# Minibinder design against a VCBS repeat-containing protein from Nitrospirales

Target sequence, which may be one domain of the VCBS repeat-containing protein: MSAPAEEVAIALLTQNTNTNPHKNQDLNGDGKADLIWRNATSGAVAIWLMNGLTITSTSFPDSAPTAWDIQAVGDLNGDGKSDVIWRNNSNRAVAVWLMNGATITFTTFPGAPSTDWKIQ

Starting binder sequence: LSRLERAALLHMREAGLAFEKIAETADELRYRQVSLPEVILTARLAGDRVKVRQTYNGDESMGKPVIYNL

A model of the two together, with the target as the first chain:
Amino acid sequence: MSAPAEEVAIALLTQNTNTNPHKNQDLNGDGKADLIWRNATSGAVAIWLMNGLTITSTSFPDSAPTAWDIQAVGDLNGDGKSDVIWRNNSNRAVAVWLMNGATITFTTFPGAPSTDWKIQ
Amino acid sequence: LSRLERAALLHMREAGLAFEKIAETADELRYRQVSLPEVILTARLAGDRVKVRQTYNGDESMGKPVIYNL
Repeated sequence: MSAPAEEVAIALLTQNTNTNPHKNQDLNGDGKADLIWRNATSGAVAIWLMNGLTITSTSFPDSAPTAWDIQAVGDLNGDGKSDVIWRNNSNRAVAVWLMNGATITFTTFPGAPSTDWKIQ
Repeated sequence: LSRLERAALLHMREAGLAFEKIAETADELRYRQVSLPEVILTARLAGDRVKVRQTYNGDESMGKPVIYNL
């Protein structure tokens, strides 16, 4: 499951010149970007919590059926920790996982707009 | 309020969505989301605790219940 070191270094270089005020993909609120992985065959979700170029933890919080795609990652409940927004390609449902680090703390379904509408 | 009702209300407040009760038994409450009826919120007694979850079209594969110790 490990990503190559070049992919981690590229992600860090895109953030190396400033403080990113939105902290996208900062799952544990430490101000440093983390990685979310999706196994396309099994549907597993994996999380690498990062400190710079170092993986500080690897976790598998859950899986989701392959009809569900991760569409966005961002802090939805204002707690400084990024959350995961999902879209179901078969039935248009939107799901949200509220996250605390690698732990899913809450799941809800805010809507199901037609697939003509894309999450940006 | 019963433990089931308190747990369900906390869960609905966290979701920020409107639900209406559609079923009640001694150990379970069910609610339907008002604006998206495919979503069912179920609160069920589990020993000393209450498990609450939401499902879309009855599909339990997308998430885990939240455990309330009330």

Every structure and binding outcome here was predicted from a modeled interface, and none was measured.

1. With Y56W/M62F, predicted binding was stronger than for the starting design. In binder strand 4, W56 covered the same target residues as the tyrosine had: N91, A93, F109 and A112. In a binder loop, F62 took over the methionine's place against target A64, W68, W86, A95, W97 and F109, and also reached T107. A phenyl ring plausibly suited this aromatic pocket, although neither replacement was tested alone. Nearby, binder K64 gained a salt bridge to target D62, contact with I104 and a backbone hydrogen bond to T107. Both replacements were carried forward.

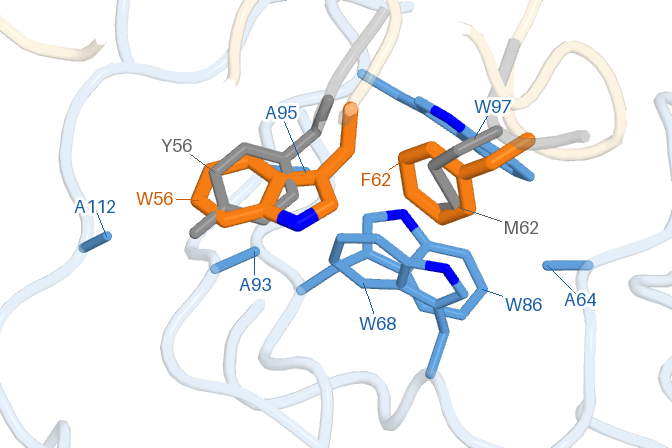
M62F and Y56W, with old side chains in gray, new ones in orange, and target A64, W68, W86, A93, A95, W97 and A112 in blue. Throughout, dashed lines are the polar contacts of just the one model drawn; some don't hold up in repeat predictions, and the text doesn't count them.

2. The E38N/T55I mutant scored far below the best design so far and was dropped. Binder loop residue E38 had formed a salt bridge with target R92, whereas the shorter, neutral asparagine found no lasting partner. Position 55 in strand 4 only grazed target F109 as either residue, and binder L36 lost contact with target A112. The missing charge pair seemed the likelier cause.

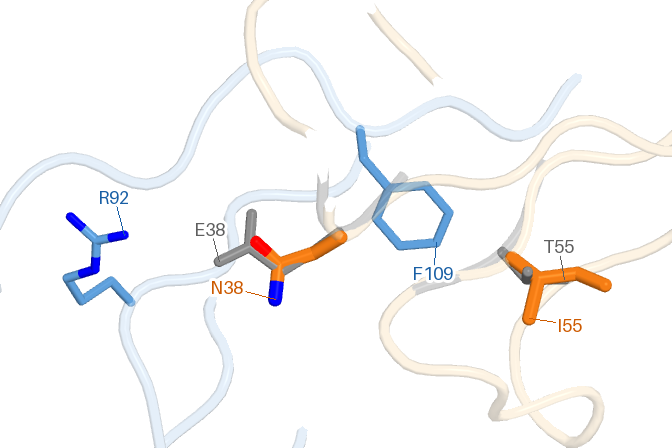
E38N and T55I, shown with target R92 and F109.

3. L36A/F62Y/V66L was predicted to be very damaging and was not kept. In a binder loop, alanine gave up most of the leucine's contact with target G111 and A112. Y62 formed a hydrogen bond to target W97 but lost W86, perhaps because the pocket accommodated a hydroxyl poorly. In strand 5, L66 met target F106 as the valine had. Binder K64 also traded its links to target D62, I104 and T107 for a hydrogen bond to the P61 backbone.

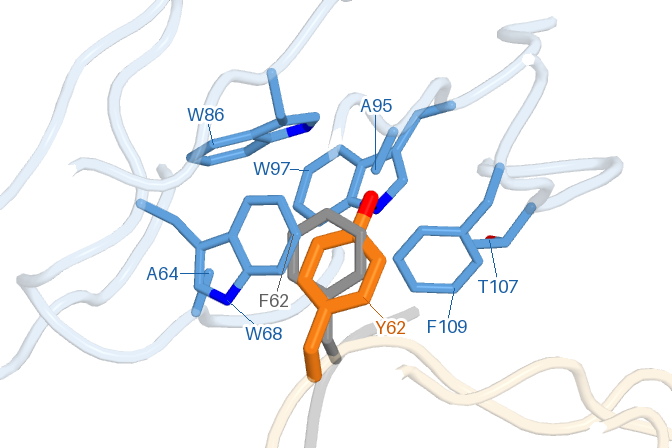
F62Y among target A64, W68, W86, A95, W97, T107 and F109.

4. E14R/L36I was expected to help, and it became the best design so far. In binder helix 1, R14 kept the glutamate's contact with target F106 and added a hydrogen bond to the backbone of T105. Arginine is long and can donate hydrogen bonds to a backbone carbonyl, which a charged glutamate cannot do. I36 lay against target G111 and A112 just as the leucine had. The new bond was the visible gain, but the branching of isoleucine may also have contributed.

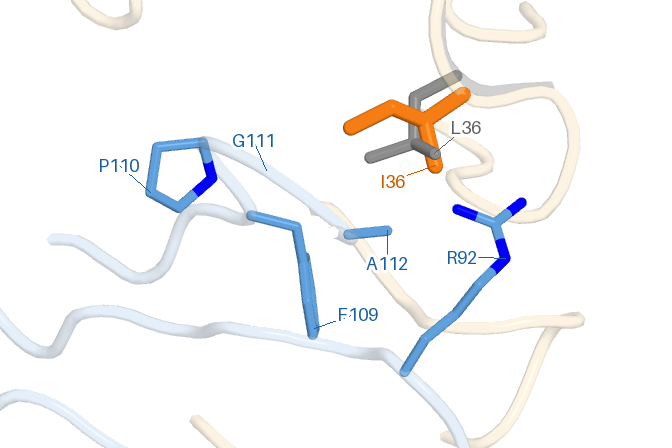
L36I beside target R92, F109, P110, G111 and A112.

5. Predicted binding was much weaker with R14N/Q33L/I36A, which was set aside. N14 still touched target F106 but made no bond to T105, and A36 only brushed target R92 and A112. Position 33 in strand 2 stayed marginal to the interface. Binder W56 lost target F109, and new contacts from binder L17 to target P110 and from binder Q54 to the target F109 backbone evidently did not compensate.

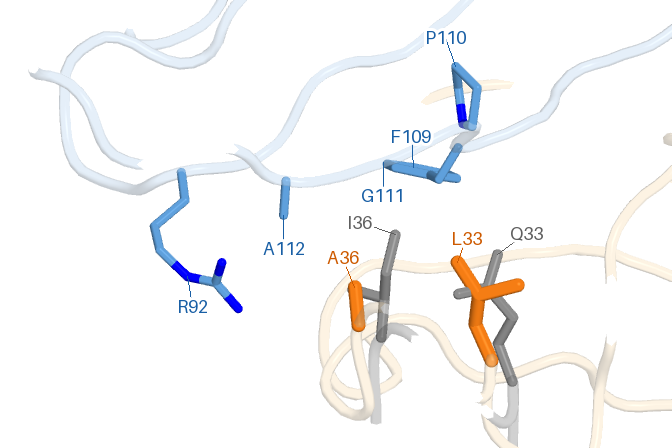
I36A and Q33L with target R92, F109, P110, G111 and A112.

6. H11W/S61W/K64W was predicted to be very harmful and was discarded. Beforehand, H11 in helix 1 had rested on target F106, loop residue S61 on target P65, and K64 had engaged target D62, I104 and T107. The mutant could not be placed reliably on the target, so its contacts were unknown. The bulky indole rings may have crowded the interface, and tryptophan could not supply the lysine's charge.

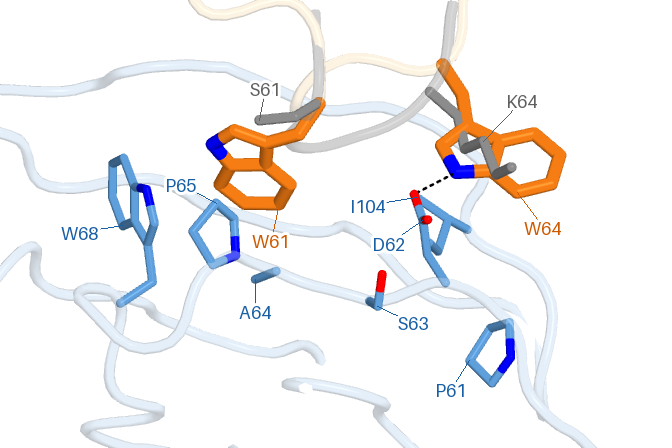
K64W and S61W with target P61, D62, S63, A64, P65, W68 and I104.

7. E38R/V39Y/F62I scored far below the best design so far, which stayed in place. No trustworthy bound arrangement emerged. Judging from the old contacts, the mutant put a positive charge opposite target R92, enlarged a strand 3 valine that had touched target F109, and took the aromatic ring out of the tryptophan-lined pocket. Any of these could have contributed.

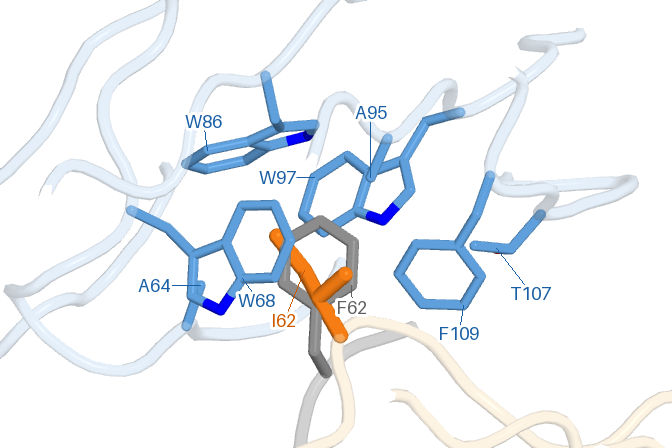
F62I with target A64, W68, W86, A95, W97, T107 and F109.

8. S35D/Q54E was predicted to be harmless but brought no clear gain, so it was not adopted. Binder loop position 35 had no persistent contact with the target as either residue. In strand 4, E54 kept the glutamine's hydrogen bond to target T108 and its packing against T108 and F109, while its bond to the target backbone moved from T107 to F109. This looked like an even exchange.

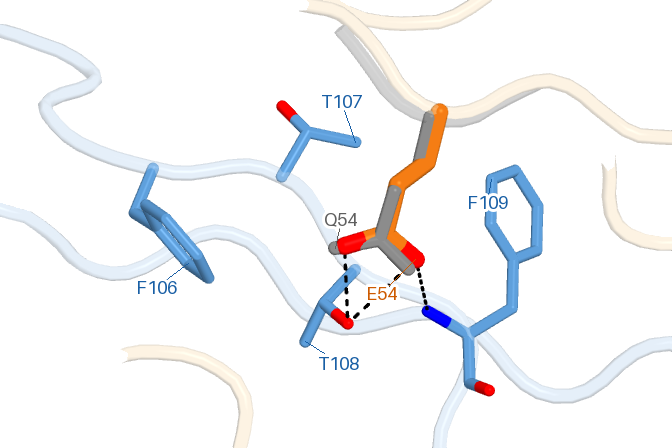
Q54E alongside target F106, T107, T108 and F109.

9. R14L/F62L was expected to hurt considerably and was rejected. L14 stayed against target F106, but its side chain could not hydrogen-bond to T105. L62 still met the target's aromatic W68, W86, W97 and F109 while losing A64, A95 and T107, which suggested an incompletely filled pocket. Binder K64 also lost its interactions with target D62, I104 and T107.

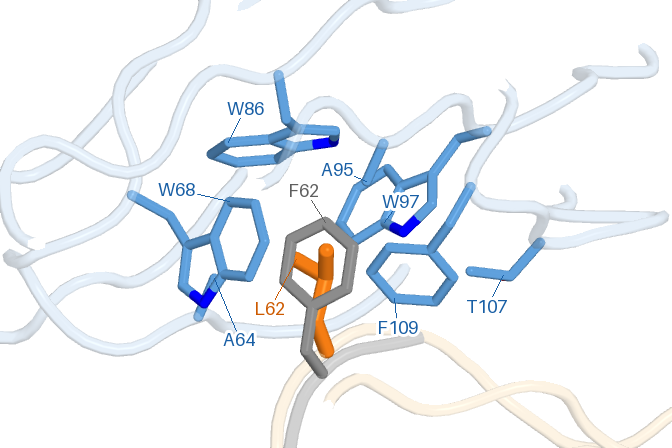
F62L among target A64, W68, W86, A95, W97, T107 and F109.

10. For R14Y/W56G, predicted binding was far weaker, and neither replacement was kept. Y14 lay against target L98 and F106 but lacked the bond to T105. Glycine at 56 left only a glancing contact with target F109, where the indole had by then spanned N91, R92, A93, F109 and A112. The salt bridge from binder E38 to target R92 also disappeared, as did the contact of binder S61 with target P65, so W56 may have helped to seat the surrounding loops.

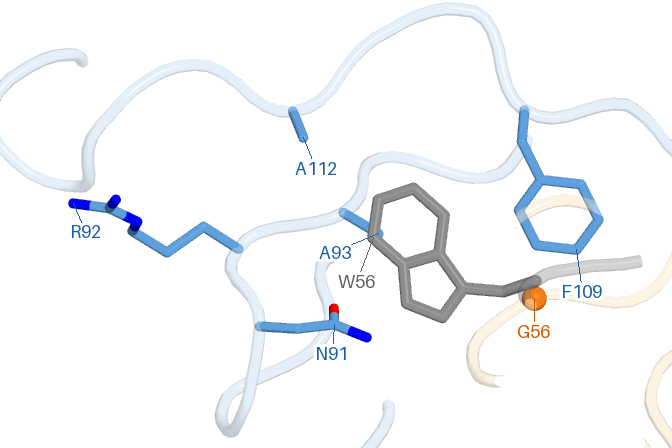
W56G with target N91, R92, A93, F109 and A112.

11. R14F/Q54G was predicted to be highly damaging and was dropped. Like the tyrosine before it, F14 touched target L98 and F106 without bonding to T105. G54 lost the glutamine's hydrogen bonds to target T107 and T108 and scarcely reached F109. Extra nonpolar contact apparently did not make up for the polar links along this target strand, and glycine may also have loosened binder strand 4.

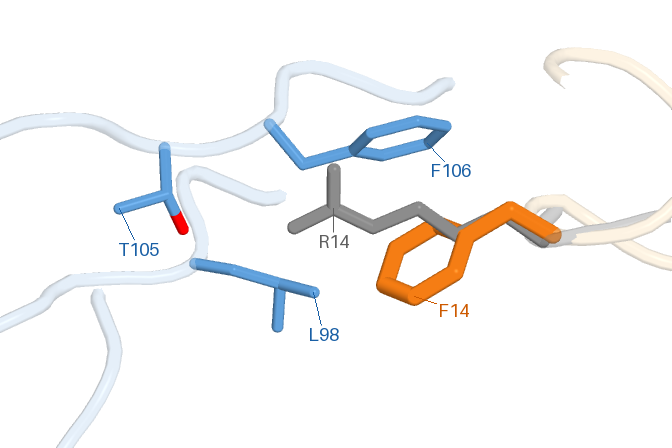
R14F next to target L98, T105 and F106.

12. The E38A/Q54I/K64T mutant scored far below the best design so far and went no further. Its modeled complex was too uncertain to read. The replacements removed the charges that had paired with target R92 and D62, along with the amide that had bonded to target T107 and T108. Losing so much polar complementarity at once was a plausible explanation, though the individual costs could not be separated.

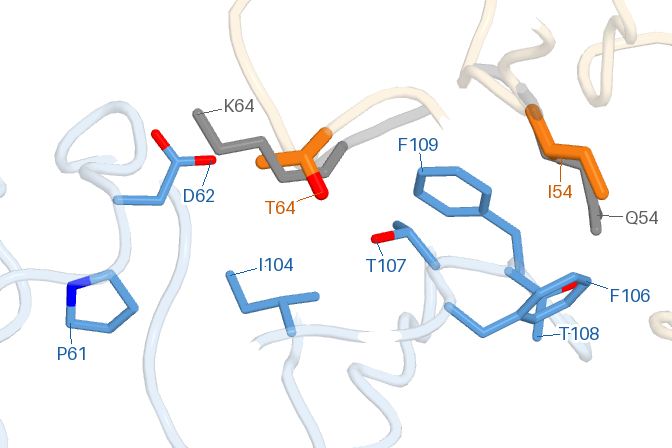
Q54I and K64T with target P61, D62, I104, F106, T107, T108 and F109.

13. R14A/A15S was predicted to be harmful, though less so than the previous mutant, and was not retained. Both helix 1 positions still touched target F106, and the only interaction lost was the arginine's hydrogen bond to the target T105 backbone. That fitted a useful role for the bond, although a serine hydroxyl beside a nonpolar ring could have carried its own cost.

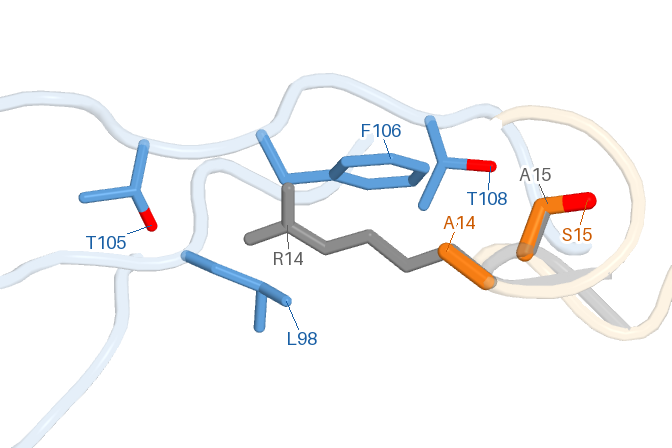
R14A and A15S near target L98, T105, F106 and T108.

14. Predicted binding was much weaker for I36M/Q54E, and the mutant was set aside. M36 still lay against target G111 and A112. E54 kept its hydrogen bond to target T108 but this time had none to the target backbone, and binder W56 lost target N91. Since Q54E had been tolerated alongside S35D in mutant 8, suspicion fell on the flexible methionine, but these modest contact changes did not fully explain so large a drop.

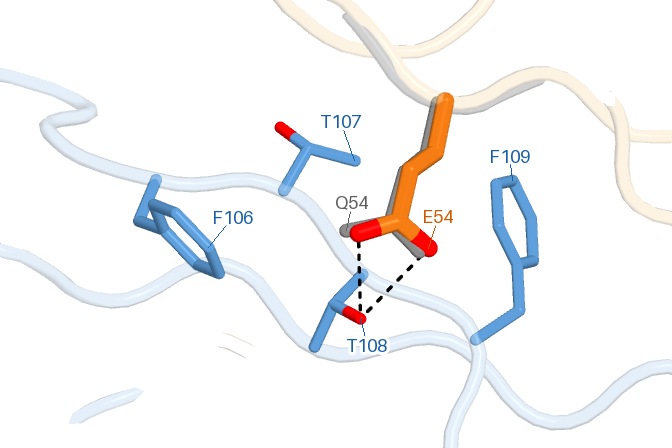
Q54E shown with target F106, T107, T108 and F109.

15. I36V/W56L/F62L was expected to hurt badly and was discarded. The binder had no dependable position on the target in the model. Each replacement shrank a hydrophobic side chain: I36 had covered target G111 and A112, W56 the patch around target A93, and F62 the aromatic pocket. Nonpolar character without the same size and shape was probably insufficient.

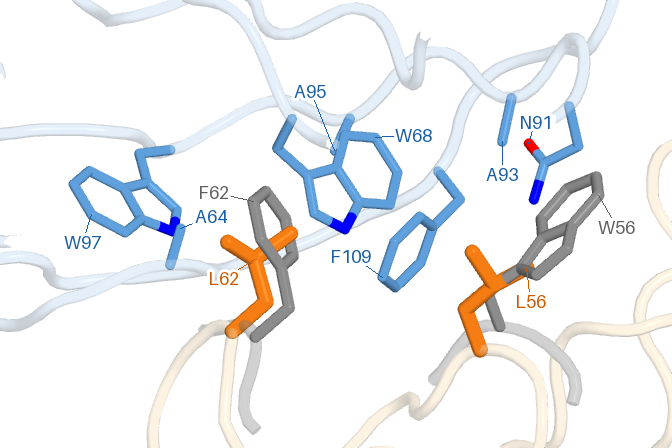
F62L and W56L with target A64, W68, N91, A93, A95, W97 and F109.

16. Q54E/F62P scored far below the best design so far and was not adopted. E54 bonded to target T108 but not to the target backbone. P62 stayed in the pocket yet lost target T107 and F109. In the same binder loop, S61 left target P65, and K64 exchanged target D62 and I104 for a hydrogen bond to the P61 backbone. Given mutant 8, the likelier cause was the proline, whose constrained backbone may have reshaped the loop.

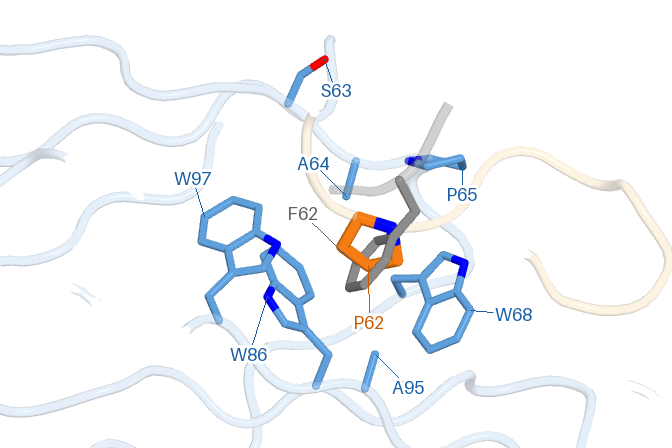
F62P among target S63, A64, P65, W68, W86, A95 and W97.

17. H11F/S35D/Q54E was predicted to be advantageous, and all three replacements were carried forward. D35 and E54 behaved as in mutant 8, with D35 making no stable contact and E54 bonding to target T108 and the F109 backbone. The two mutants differed only by H11F, which therefore accounted for the gain in this background. F11 met target F106 as the histidine had, and its less polar ring probably made a better partner. Binder R14 also gained a further hydrogen bond to target T105.

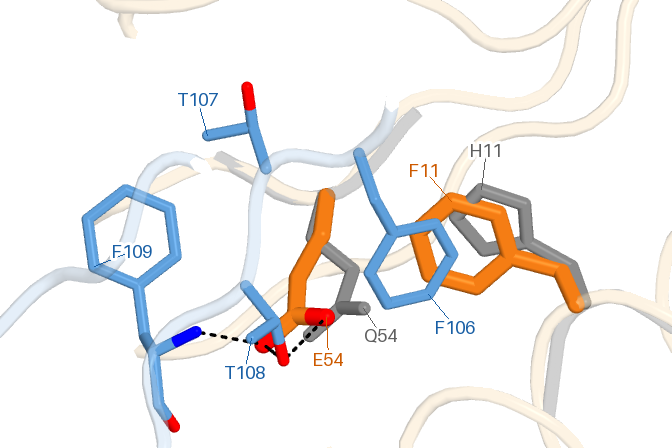
Q54E and H11F beside target F106, T107, T108 and F109.

18. With R14M/E38W/G63A, predicted binding was far weaker than for mutant 17, which remained the best design so far. No credible binding arrangement was obtained. The side chains that had bonded to target T105 and paired with target R92 were both gone. Binder G63 had only skimmed target D62, W97 and T107, but even an added methyl group might have strained the loop between binder F62 and K64.

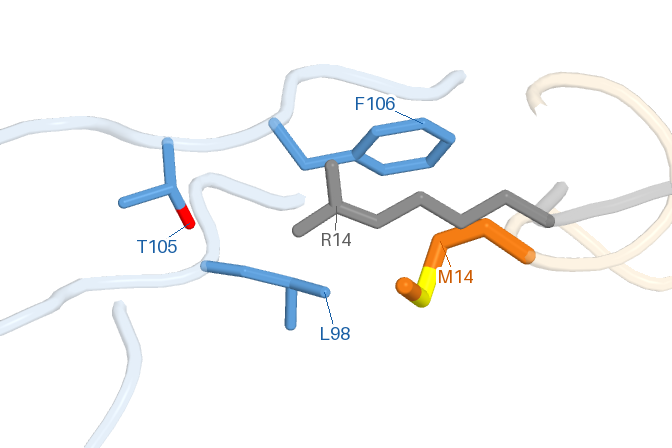
R14M with target L98, T105 and F106.

19. A15V/E54D/K64M scored below the best design so far and was not kept. V15 added contact with target T108 to that with F106. The shorter D54 held on to target T108 but lost the bond to the F109 backbone, and M64 preserved the links to target I104 and T107 but could not form a salt bridge with D62. Binder R14 also stopped bonding to target T105, and binder F62 lost target T107. These losses seemed to outweigh the extra packing.

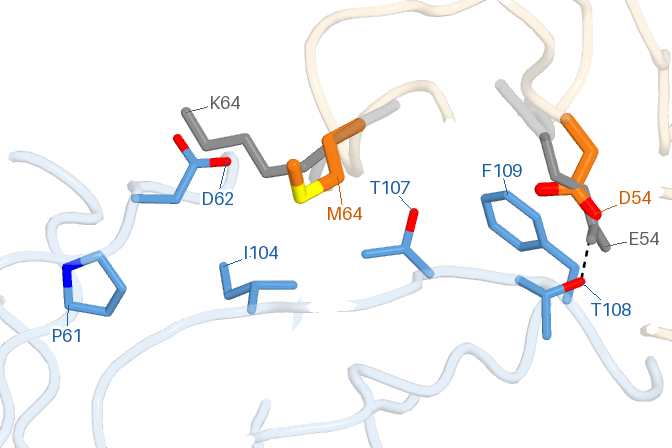
E54D and K64M with target P61, D62, I104, T107, T108 and F109.

The best design overall was mutant 17, which carried H11F/E14R/S35D/L36I/Q54E/Y56W/M62F relative to the start. Its predicted binding was far stronger than that of the starting design, and its interface was modeled with confidence.

Final binder sequence: LSRLERAALLFMRRAGLAFEKIAETADELRYRQVDIPEVILTARLAGDRVKVRETWNGDESFGKPVIYNL

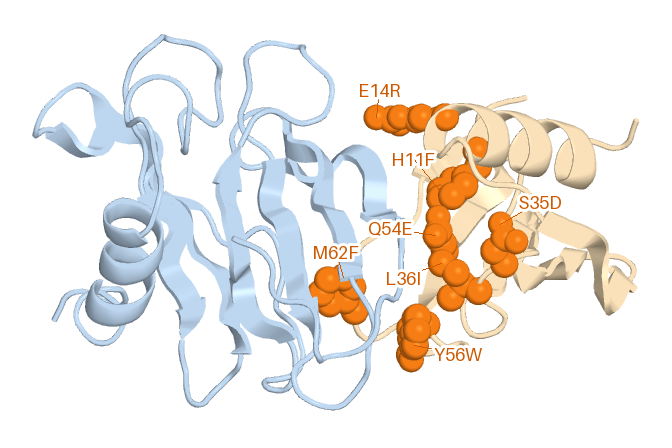
The whole final complex, with the target in pale blue, the binder in pale orange and the side chains that differ from the start as orange spheres.

The predictions favored a binder that brought aromatic rings to three parts of the target. Phenylalanine at binder position 62 occupied the pocket lined by target W68, W86 and W97, tryptophan at 56 spread across target N91, R92, A93, F109 and A112, and phenylalanine at 11 met target F106. Smaller nonpolar side chains completed the surface, with binder A15 and V66 on target F106, binder V39 on target F109, and binder I36 on target G111 and A112. Because the replacements came in groups, most preferences at single positions were inferences.

Around that core, the predictions favored matched polar partners: arginine at 14 for hydrogen bonds to target T105, glutamate at 38 opposite target R92, lysine at 64 opposite target D62, and glutamine or glutamate at 54, long enough to reach both target T108 and the neighboring backbone. Position 35 appeared to accept serine or aspartate. The changes to avoid, judging by the mutants with weaker predicted binding, were shrinking W56, exchanging F62 for an aliphatic residue or tyrosine, putting a smaller residue or methionine at 36, crowding 11, 61 and 64 with tryptophans, and giving up the salt bridges or hydrogen bonds for extra nonpolar contact.